Engineer: The target is a YlxR domain-containing protein from Candidatus Cloacimonadota: MVNKNSHADHLPERTCVICRKKMEKEALIRFVVLDNEIVFDLQKKIASRGFYVCNNNLCVEKLDKWIRKHKKQ

The starting nanobody is: QVQLVESGGGLVQAGGSLRLSCAASGFTSDNYTVAWFRRAPGKEREFVAAIFWAIGITYYADSVKGRFTISRDHAKNTVSLQMNSLRPEDTAVYYCAADTIIRYRQYDPDYYDYWGQGTRVTVSA

In silico complex, binder last:
């Protein structure tokens, strides 16, 4: 009862880089950019800046345009 | 040991359909990509389609988009390739391959570490 809400003031949320919707982090796919390539990080283990995308083909298909704007790295 | 075993190849007339299956085993997690490649006689391996096992996101080569559908079955540990509207130029040995680094749209066969032995598809005119 008391412990139910004592440590969780907010659900962690992130924004899809494509559609810009904000939702719970668990509903999004985390990815990193390594050597100018997108690598999905499903276990959240890669120690690099994380980006998020909706788990659907509409948003994921647009990542090819998104990555072209991140030419560094 | 990771093992990939393809099945479902055969002879079919142009305009027909086939369903290929890839039985996958031995992965230590569900973090892998399964892809289909094909090799026509005298040619190099060509990317056909891929699916990310854990999340179900798919992508296709332009030459098969709209005709082929890749899917997965968690209960059977299989990935399938439904091939419709087959053409003679789809004739090839089809290979199942896997990559445990989940790269967005990796078409280069050299990035895939695990390979099946292939299943032959022949499309007659």
């Amino acid at each position: 009862m008391v412990n139910k809400n004592s440590h969780a003031d907010h659900l962690p949320e992130r924004t899809c880089v494509i559609c810009r919707k904000k939702m719970e982090k668990e509903a999004l796919i985390r990815f990193v950019v390594l050597d100018n390539e997108i690598v999905f990080d499903l276990q959240k283990k890669i120690a690099s800046r994380g980006f998020y995308v909706c788990n659907n083909n509409l948003c994921v298909e647009k990542l090819d345009k998104w990555i072209r704007k991140h030419k560094k790295q | 040991q990771v093992q990939l075993v393809e099945s479902g190849g055969g002879l079919v007339q142009a305009g027909g359909s086939l369903r290929l299956s890839c039985a996958a085993s031995g992965f230590t997690s569900d973090n892998y990509t399964v892809a289909w490649f094909r090799r026509a006689p005298g040619k190099e391996r060509e990317f056909v389609a891929a699916i990310f096992w854990a999340i179900g996101i798919t992508y296709y080569a332009d030459s098969v988009k709209g005709r082929f559908t890749i899917s997965r079955d968690h209960a059977k540990n299989t990935v399938s390739l439904q091939m419709n509207s087959l053409r003679p130029e789809d004739t090839a040995v089809y290979y199942c391959a896997a990559d445990t680094i989940i790269r967005y749209r990796q078409y280069d066969p050299d990035y895939y570490d695990y390979w099946g032995q292939g299943t032959r598809v022949t499309v007659s005119a």

Analyst: Every structure and outcome here is a computed prediction, and none is measured.

Engineer: Numbering each chain sequentially, the first variant gives the binder isoleucine in place of both Asn31 and Tyr104, and tyrosine in place of Ala54. How does it fare?

Analyst: Asn31 in CDR1 rests on target Gln43, and Ala54 in CDR2 grazes target Leu42. Tyr104 in CDR3 lies against the target's Ile38, Phe40, Val60, Leu63 and Asp64, and hydrogen-bonds to the backbone of Val60, Glu61 and Asp64. The variant underperforms the start in silico, with no reliable placement on the target. Isoleucine probably cannot span strand and helix as tyrosine does, though the mutations are not separated.

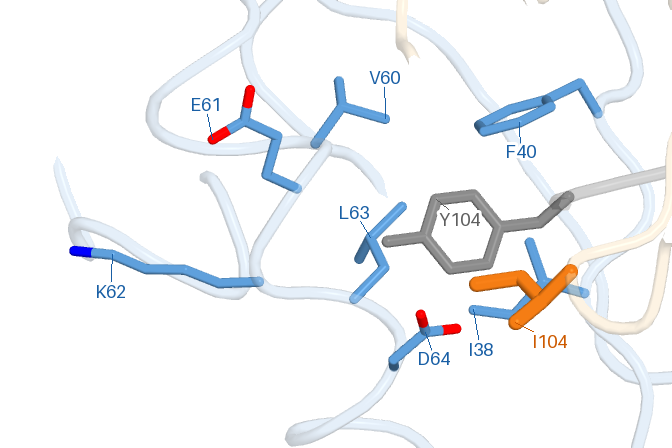
Isoleucine (orange) in place of binder Tyr104 (gray), with target residues including Ile38, Phe40 and Val60 in blue. Dashes in these pictures mark polar contacts in a single prediction; the text counts only contacts that most of the models share.

Engineer: What about leucine in place of both Ile55 and Ile57, with alanine in place of Tyr104?

Analyst: Ile55 touches target Ile29 and Leu42, Ile57 meets target Asn56, Asn57 and Val60, and Tyr104 bridges strand and helix. This underperforms the start, and its docking is uncertain. The leucines stay hydrophobic, so losing the tyrosine ring is the likelier cause.

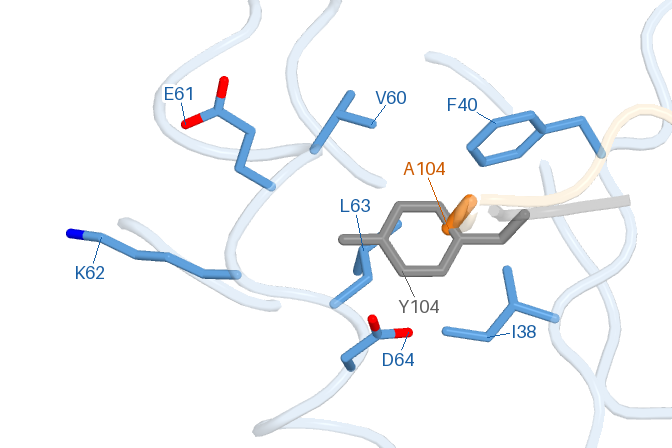
Alanine in place of binder Tyr104, near target Ile38, Phe40 and Leu63.

Engineer: And valine in place of Ile57, tyrosine in place of Ile102 and histidine in place of Arg105?

Analyst: Ile57 sits by target Val60, Ile102 against target Phe40 and Leu42, and Arg105 forms a salt bridge with target Asp64. In silico it underperforms the start, giving no trustworthy complex. Tyrosine may crowd position 102, and the mostly neutral histidine would replace arginine's charge poorly.

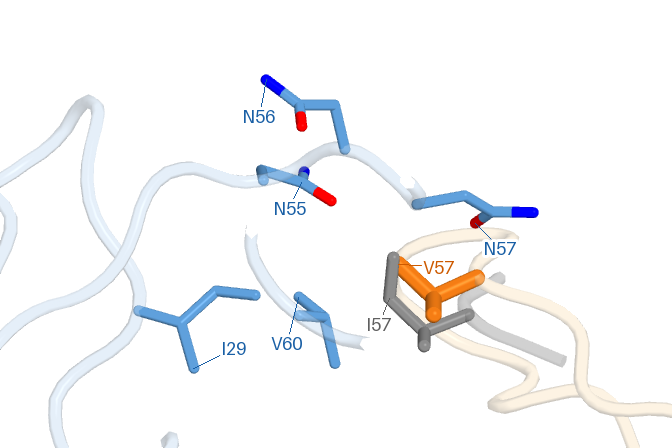
Valine in place of binder Ile57, near target Asn56, Asn57 and Val60.

Engineer: Asparagine in place of Thr58, tyrosine in place of Ile102 and isoleucine in place of Tyr104?

Analyst: Thr58 brushes target Asn57, while Ile102 and Tyr104 pair backbones with target Phe40 and Ile38. The combination underperforms the start, and no clear binding mode emerges. The aliphatic and aromatic side chains are perhaps not interchangeable along this strand.

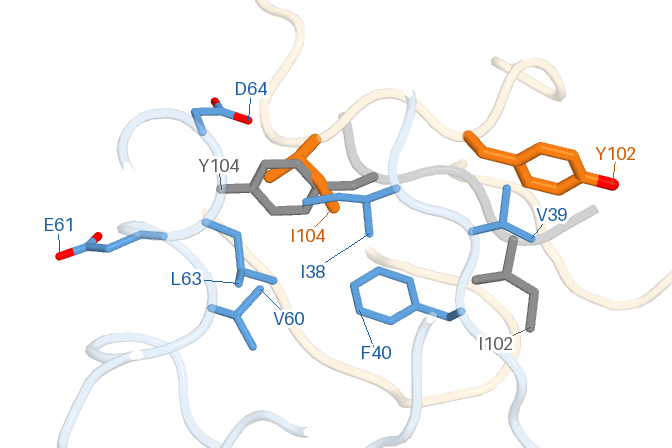
Isoleucine in place of binder Tyr104 and tyrosine in place of Ile102, near target Ile38 and Phe40.

Engineer: Suppose we take glutamine in place of Ala54, aspartate in place of Ile55 and phenylalanine in place of Tyr104.

Analyst: Ala54 and Ile55 adjoin target Leu42, and Tyr104 hydrogen-bonds to the target helix. This underperforms the start in silico, with its position unresolved. Phenylalanine lacks the hydroxyl, and aspartate brings charge to a hydrophobic patch; either could be responsible.

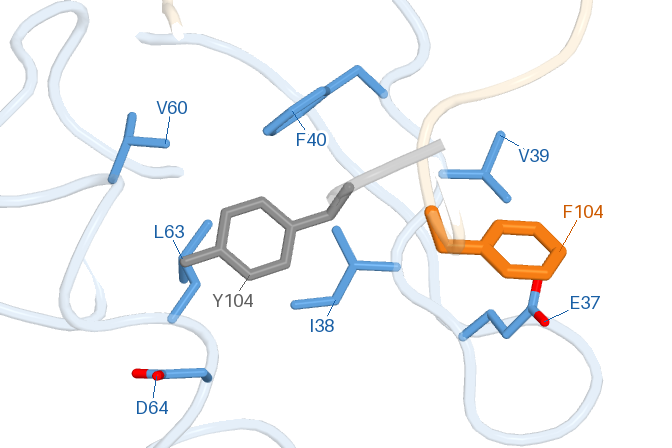
Phenylalanine in place of binder Tyr104, overlaid on the earlier design's pose, near target Ile38, Val60 and Asp64.

Engineer: Histidine in place of Ile55, with valine in place of both Ile102 and Gln106?

Analyst: Both isoleucines contact target Leu42, and Gln106 just reaches target Glu37. The variant underperforms the start and lacks a dependable pose. Polar histidine may suit target Ile29 and Leu42 poorly.

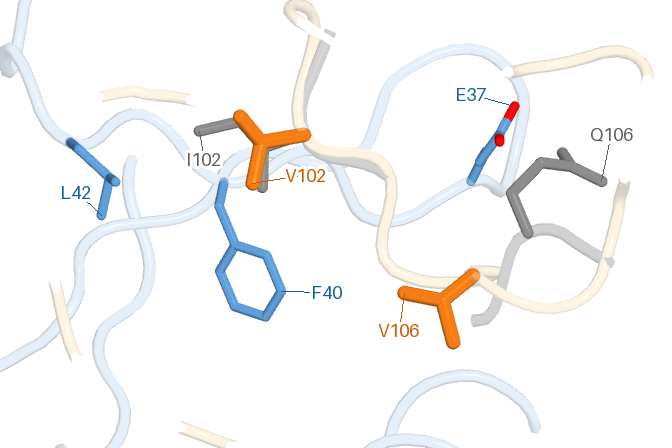
Valine in place of binder Ile102 and Gln106, near target Glu37, Phe40 and Leu42.

Engineer: How about serine in place of Phe52, leucine in place of Ile55 and alanine in place of Arg103?

Analyst: Phe52 leans on target Phe40, Ile55 covers target Ile29 and Leu42, and Arg103 pairs with the charge of target Glu37. It underperforms the start, leaving the new contacts uncertain. The small replacements plausibly give up both aromatic packing and a salt bridge.

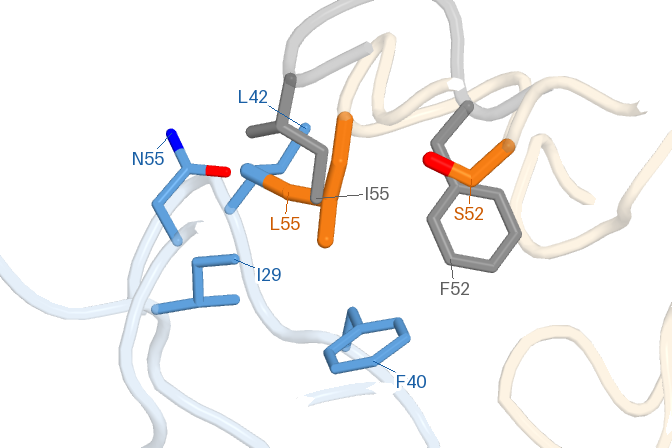
Leucine in place of binder Ile55 and serine in place of Phe52, near target Ile29, Phe40 and Leu42.

Engineer: Valine in place of Ile57, glutamine in place of Arg103 and methionine in place of Tyr104?

Analyst: Ile57 and Tyr104 share target Val60, and Arg103 bridges to target Glu37. Against the start, this underperforms in silico, without a credible docked structure. Methionine offers neither ring nor hydroxyl, and glutamine has no charge, which may each contribute.

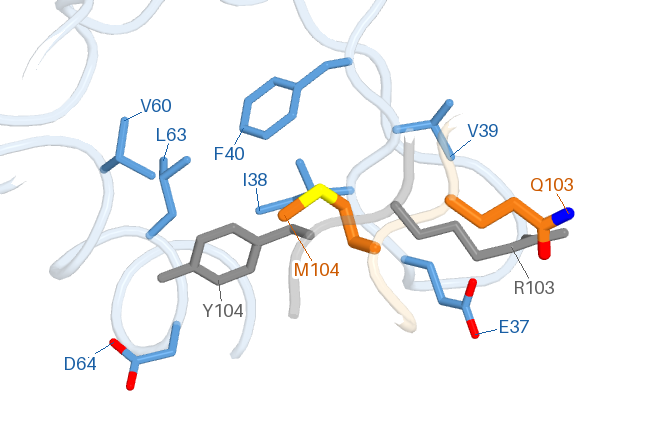
Methionine in place of binder Tyr104 and glutamine in place of Arg103, overlaid on the earlier design's pose, near target Glu37, Ile38 and Val60.

Engineer: Glycine in place of Arg103, arginine in place of Gln106 and asparagine in place of Tyr111?

Analyst: All three meet target Glu37, Arg103 by its salt bridge and the others only lightly. The set underperforms and cannot be placed with confidence, so the start remains the current lead. Glycine may loosen the stretch of CDR3 that pairs with the target strand.

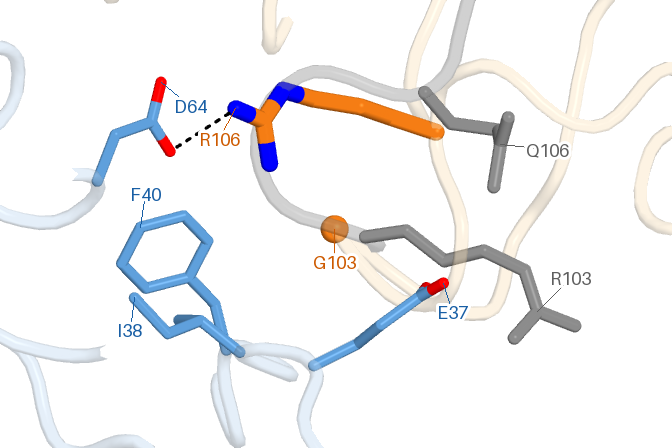
Glycine in place of binder Arg103 and arginine in place of Gln106, near target Glu37 and Ile38.

Engineer: What of aspartate in place of Asn31, valine in place of Ile102 and proline in place of Gln106?

Analyst: Asn31 touches target Gln43, Ile102 meets target Phe40 and Leu42, and Gln106 skims target Glu37. This outperforms the start in silico and becomes the current lead. Asp31 contacts target Leu42 and Gln43 and hydrogen-bonds to their backbone, despite the like charge of target Asp41 nearby. Val102 keeps only target Phe40, Pro106 makes no lasting contact, and Ile57 leaves target Asn56. The new hydrogen bonds may outweigh those losses.

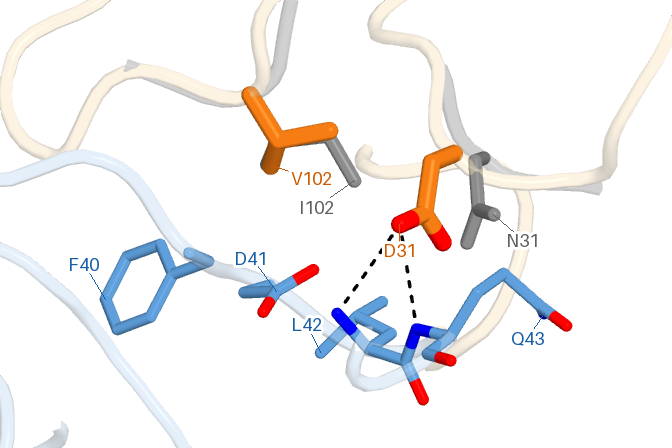
Valine in place of binder Ile102 and aspartate in place of Asn31, near target Phe40, Asp41, Leu42 and Gln43.

Engineer: On that lead, aspartate in place of Ser29, leucine in place of Val102 and glutamate in place of Pro109?

Analyst: Of these, only Val102 has a steady partner, target Phe40. The variant outperforms the current lead, and all three mutations carry forward. Asp29 forms a salt bridge with target Lys45, Leu102 reaches target Leu42 as well as Phe40, and Glu109 has no consistent contact. Charge pairing and fuller hydrophobic packing could both help.

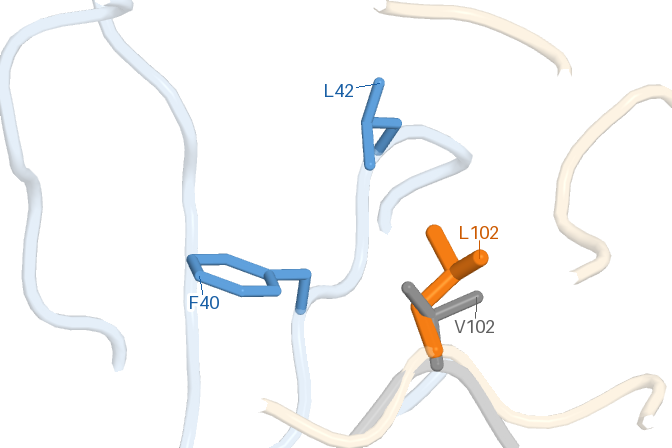
Leucine in place of binder Val102, near target Phe40 and Leu42.

Engineer: Asparagine in place of Asp31, with valine in place of both Thr33 and Leu102?

Analyst: Asp31 bonds to the backbone of target Leu42 and Gln43, Thr33 has no regular partner, and Leu102 covers target Phe40 and Leu42. It underperforms the current lead by a wide margin. Asn31 retains only packing against target Leu42, which Val102 no longer reaches. Those losses probably outweigh a new hydrogen bond from binder Asp30 to target Gln43.

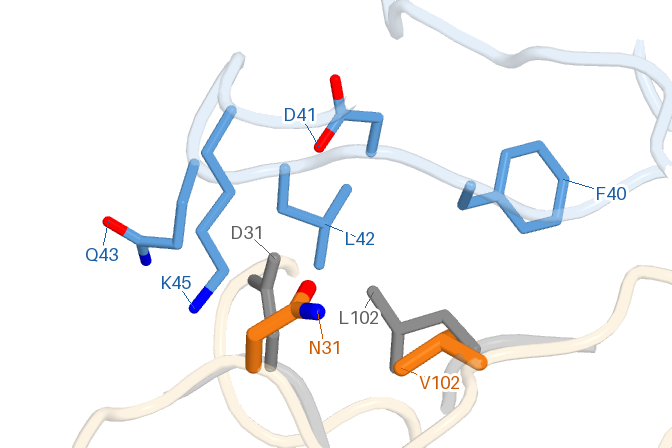
Asparagine in place of binder Asp31 and valine in place of Leu102, near target Phe40, Leu42 and Gln43.

Engineer: And glycine in place of Asp31, valine in place of Phe52 and arginine in place of Tyr104?

Analyst: Asp31 holds the target loop at Leu42 and Gln43, and both rings touch target Phe40. In silico this greatly underperforms the current lead, with no convincing pose. Removing both rings and bringing charge to a largely hydrophobic site likely disrupts the packing.

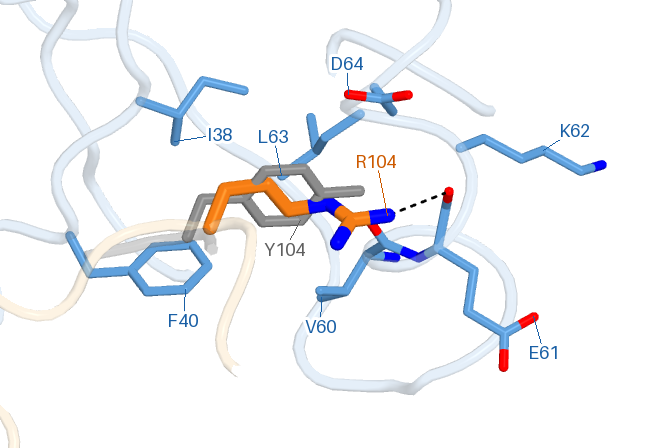
Arginine in place of binder Tyr104, near target Phe40, Val60 and Asp64.

Engineer: Tyrosine in place of Phe52, glycine in place of Leu102 and asparagine in place of Arg105?

Analyst: Phe52 and Leu102 press against target Phe40, and Arg105 pairs with target Asp64. The variant heavily underperforms the current lead, and its placement is unclear. Glycine strips away the packing at 102 and may weaken backbone pairing, though the other mutations could matter too.

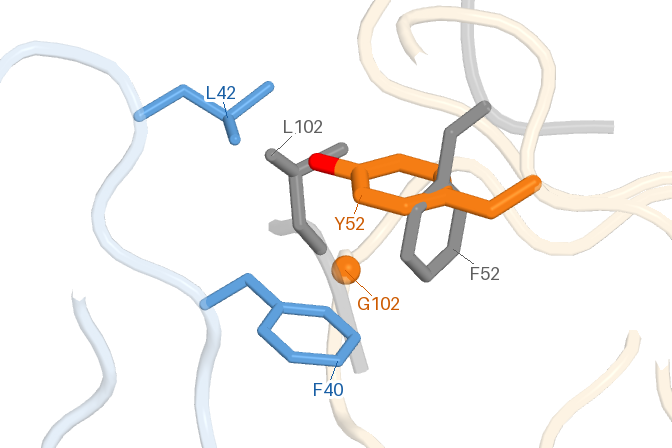
Glycine in place of binder Leu102 and tyrosine in place of Phe52, near target Phe40 and Leu42.

Engineer: How about tyrosine in place of Arg103, arginine in place of Pro106 and glycine in place of Asp108?

Analyst: Arg103 makes the salt bridge to target Glu37, and the others have no persistent contact. This outperforms the current lead in silico and replaces it. Tyr103 lies against target Glu37 and Val39, while Arg106 takes over the salt bridge. Ile57 gains packing with target Asn56 and Asn57. Asp29 loses target Lys45, and Asp31 loses both its bond to target Leu42 and its closeness to target Asp41. Arg106 also appears in the underperforming variant with Gly103, so it may need a substantial side chain at 103, although the backgrounds differ.

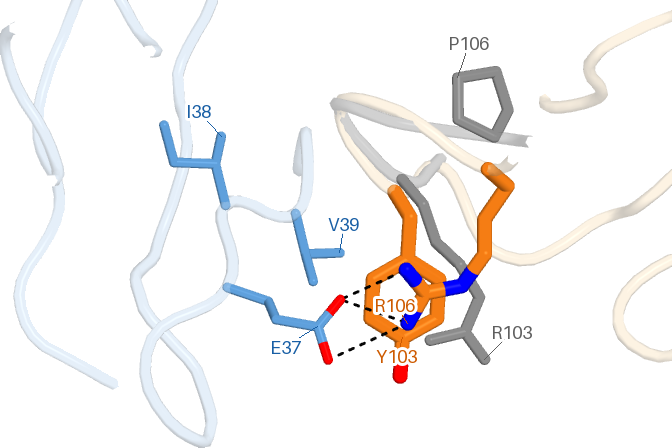
Tyrosine in place of binder Arg103 and arginine in place of Pro106, near target Glu37, Ile38 and Val39.

Engineer: Phenylalanine in place of Asp29, serine in place of Ala54 and valine in place of Leu102?

Analyst: Asp29 now hydrogen-bonds to target Gln43, Ala54 grazes target Leu42, and Leu102 rests on target Phe40 and Leu42. This underperforms the current lead by a large margin, yielding no reliable complex. Valine at 102 is tolerated in an earlier lead, so its shorter reach may be compounded here by losing the polar contact at 29.

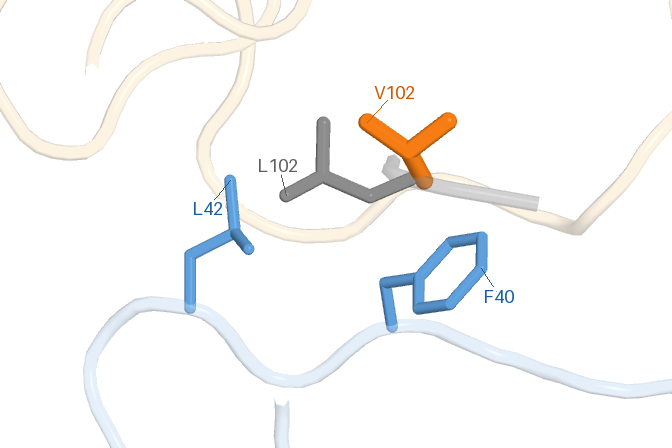
Valine in place of binder Leu102, near target Phe40 and Leu42.

Engineer: Which design is best overall?

Analyst: The one carrying Asp29, Asp31, Leu102, Tyr103, Arg106, Gly108 and Glu109. It far outperforms the start in silico, with moderate confidence in its predicted interface: QVQLVESGGGLVQAGGSLRLSCAASGFTDDDYTVAWFRRAPGKEREFVAAIFWAIGITYYADSVKGRFTISRDHAKNTVSLQMNSLRPEDTAVYYCAADTILYYRRYGEDYYDYWGQGTRVTVSA

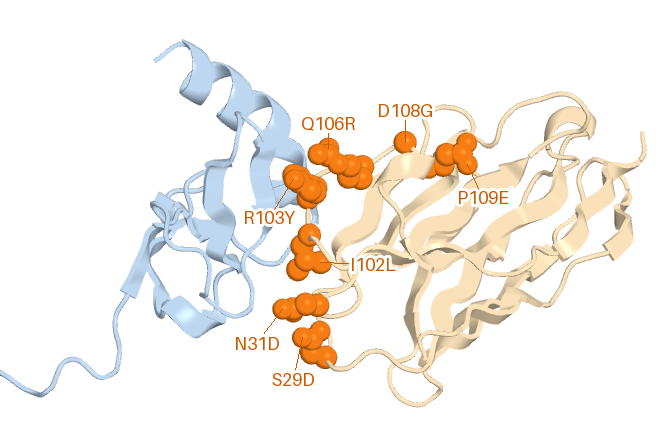
The whole final complex, with the target pale blue, the binder pale orange and side chains that differ from the start as orange spheres.

Engineer: What does this target want from a binder?

Analyst: The predictions favor a CDR3 whose backbone pairs with target Ile38 and Phe40, with tyrosine at 104 reaching the helix and leucine at 102 covering target Phe40 and Leu42. They favor tyrosine at 103 together with arginine at 106 around target Glu37. The binder's hydrophobic Phe52, Ile55 and Ile57 complete the packing, and its aspartates at 29 and 31 hydrogen-bond to target Gln43.

They disfavor variants that replace Tyr104 or Phe52, put glycine at 102 or 103, put tyrosine at 102, or make 55 polar. Since the mutations always come in groups, each preference for a single position remains an inference.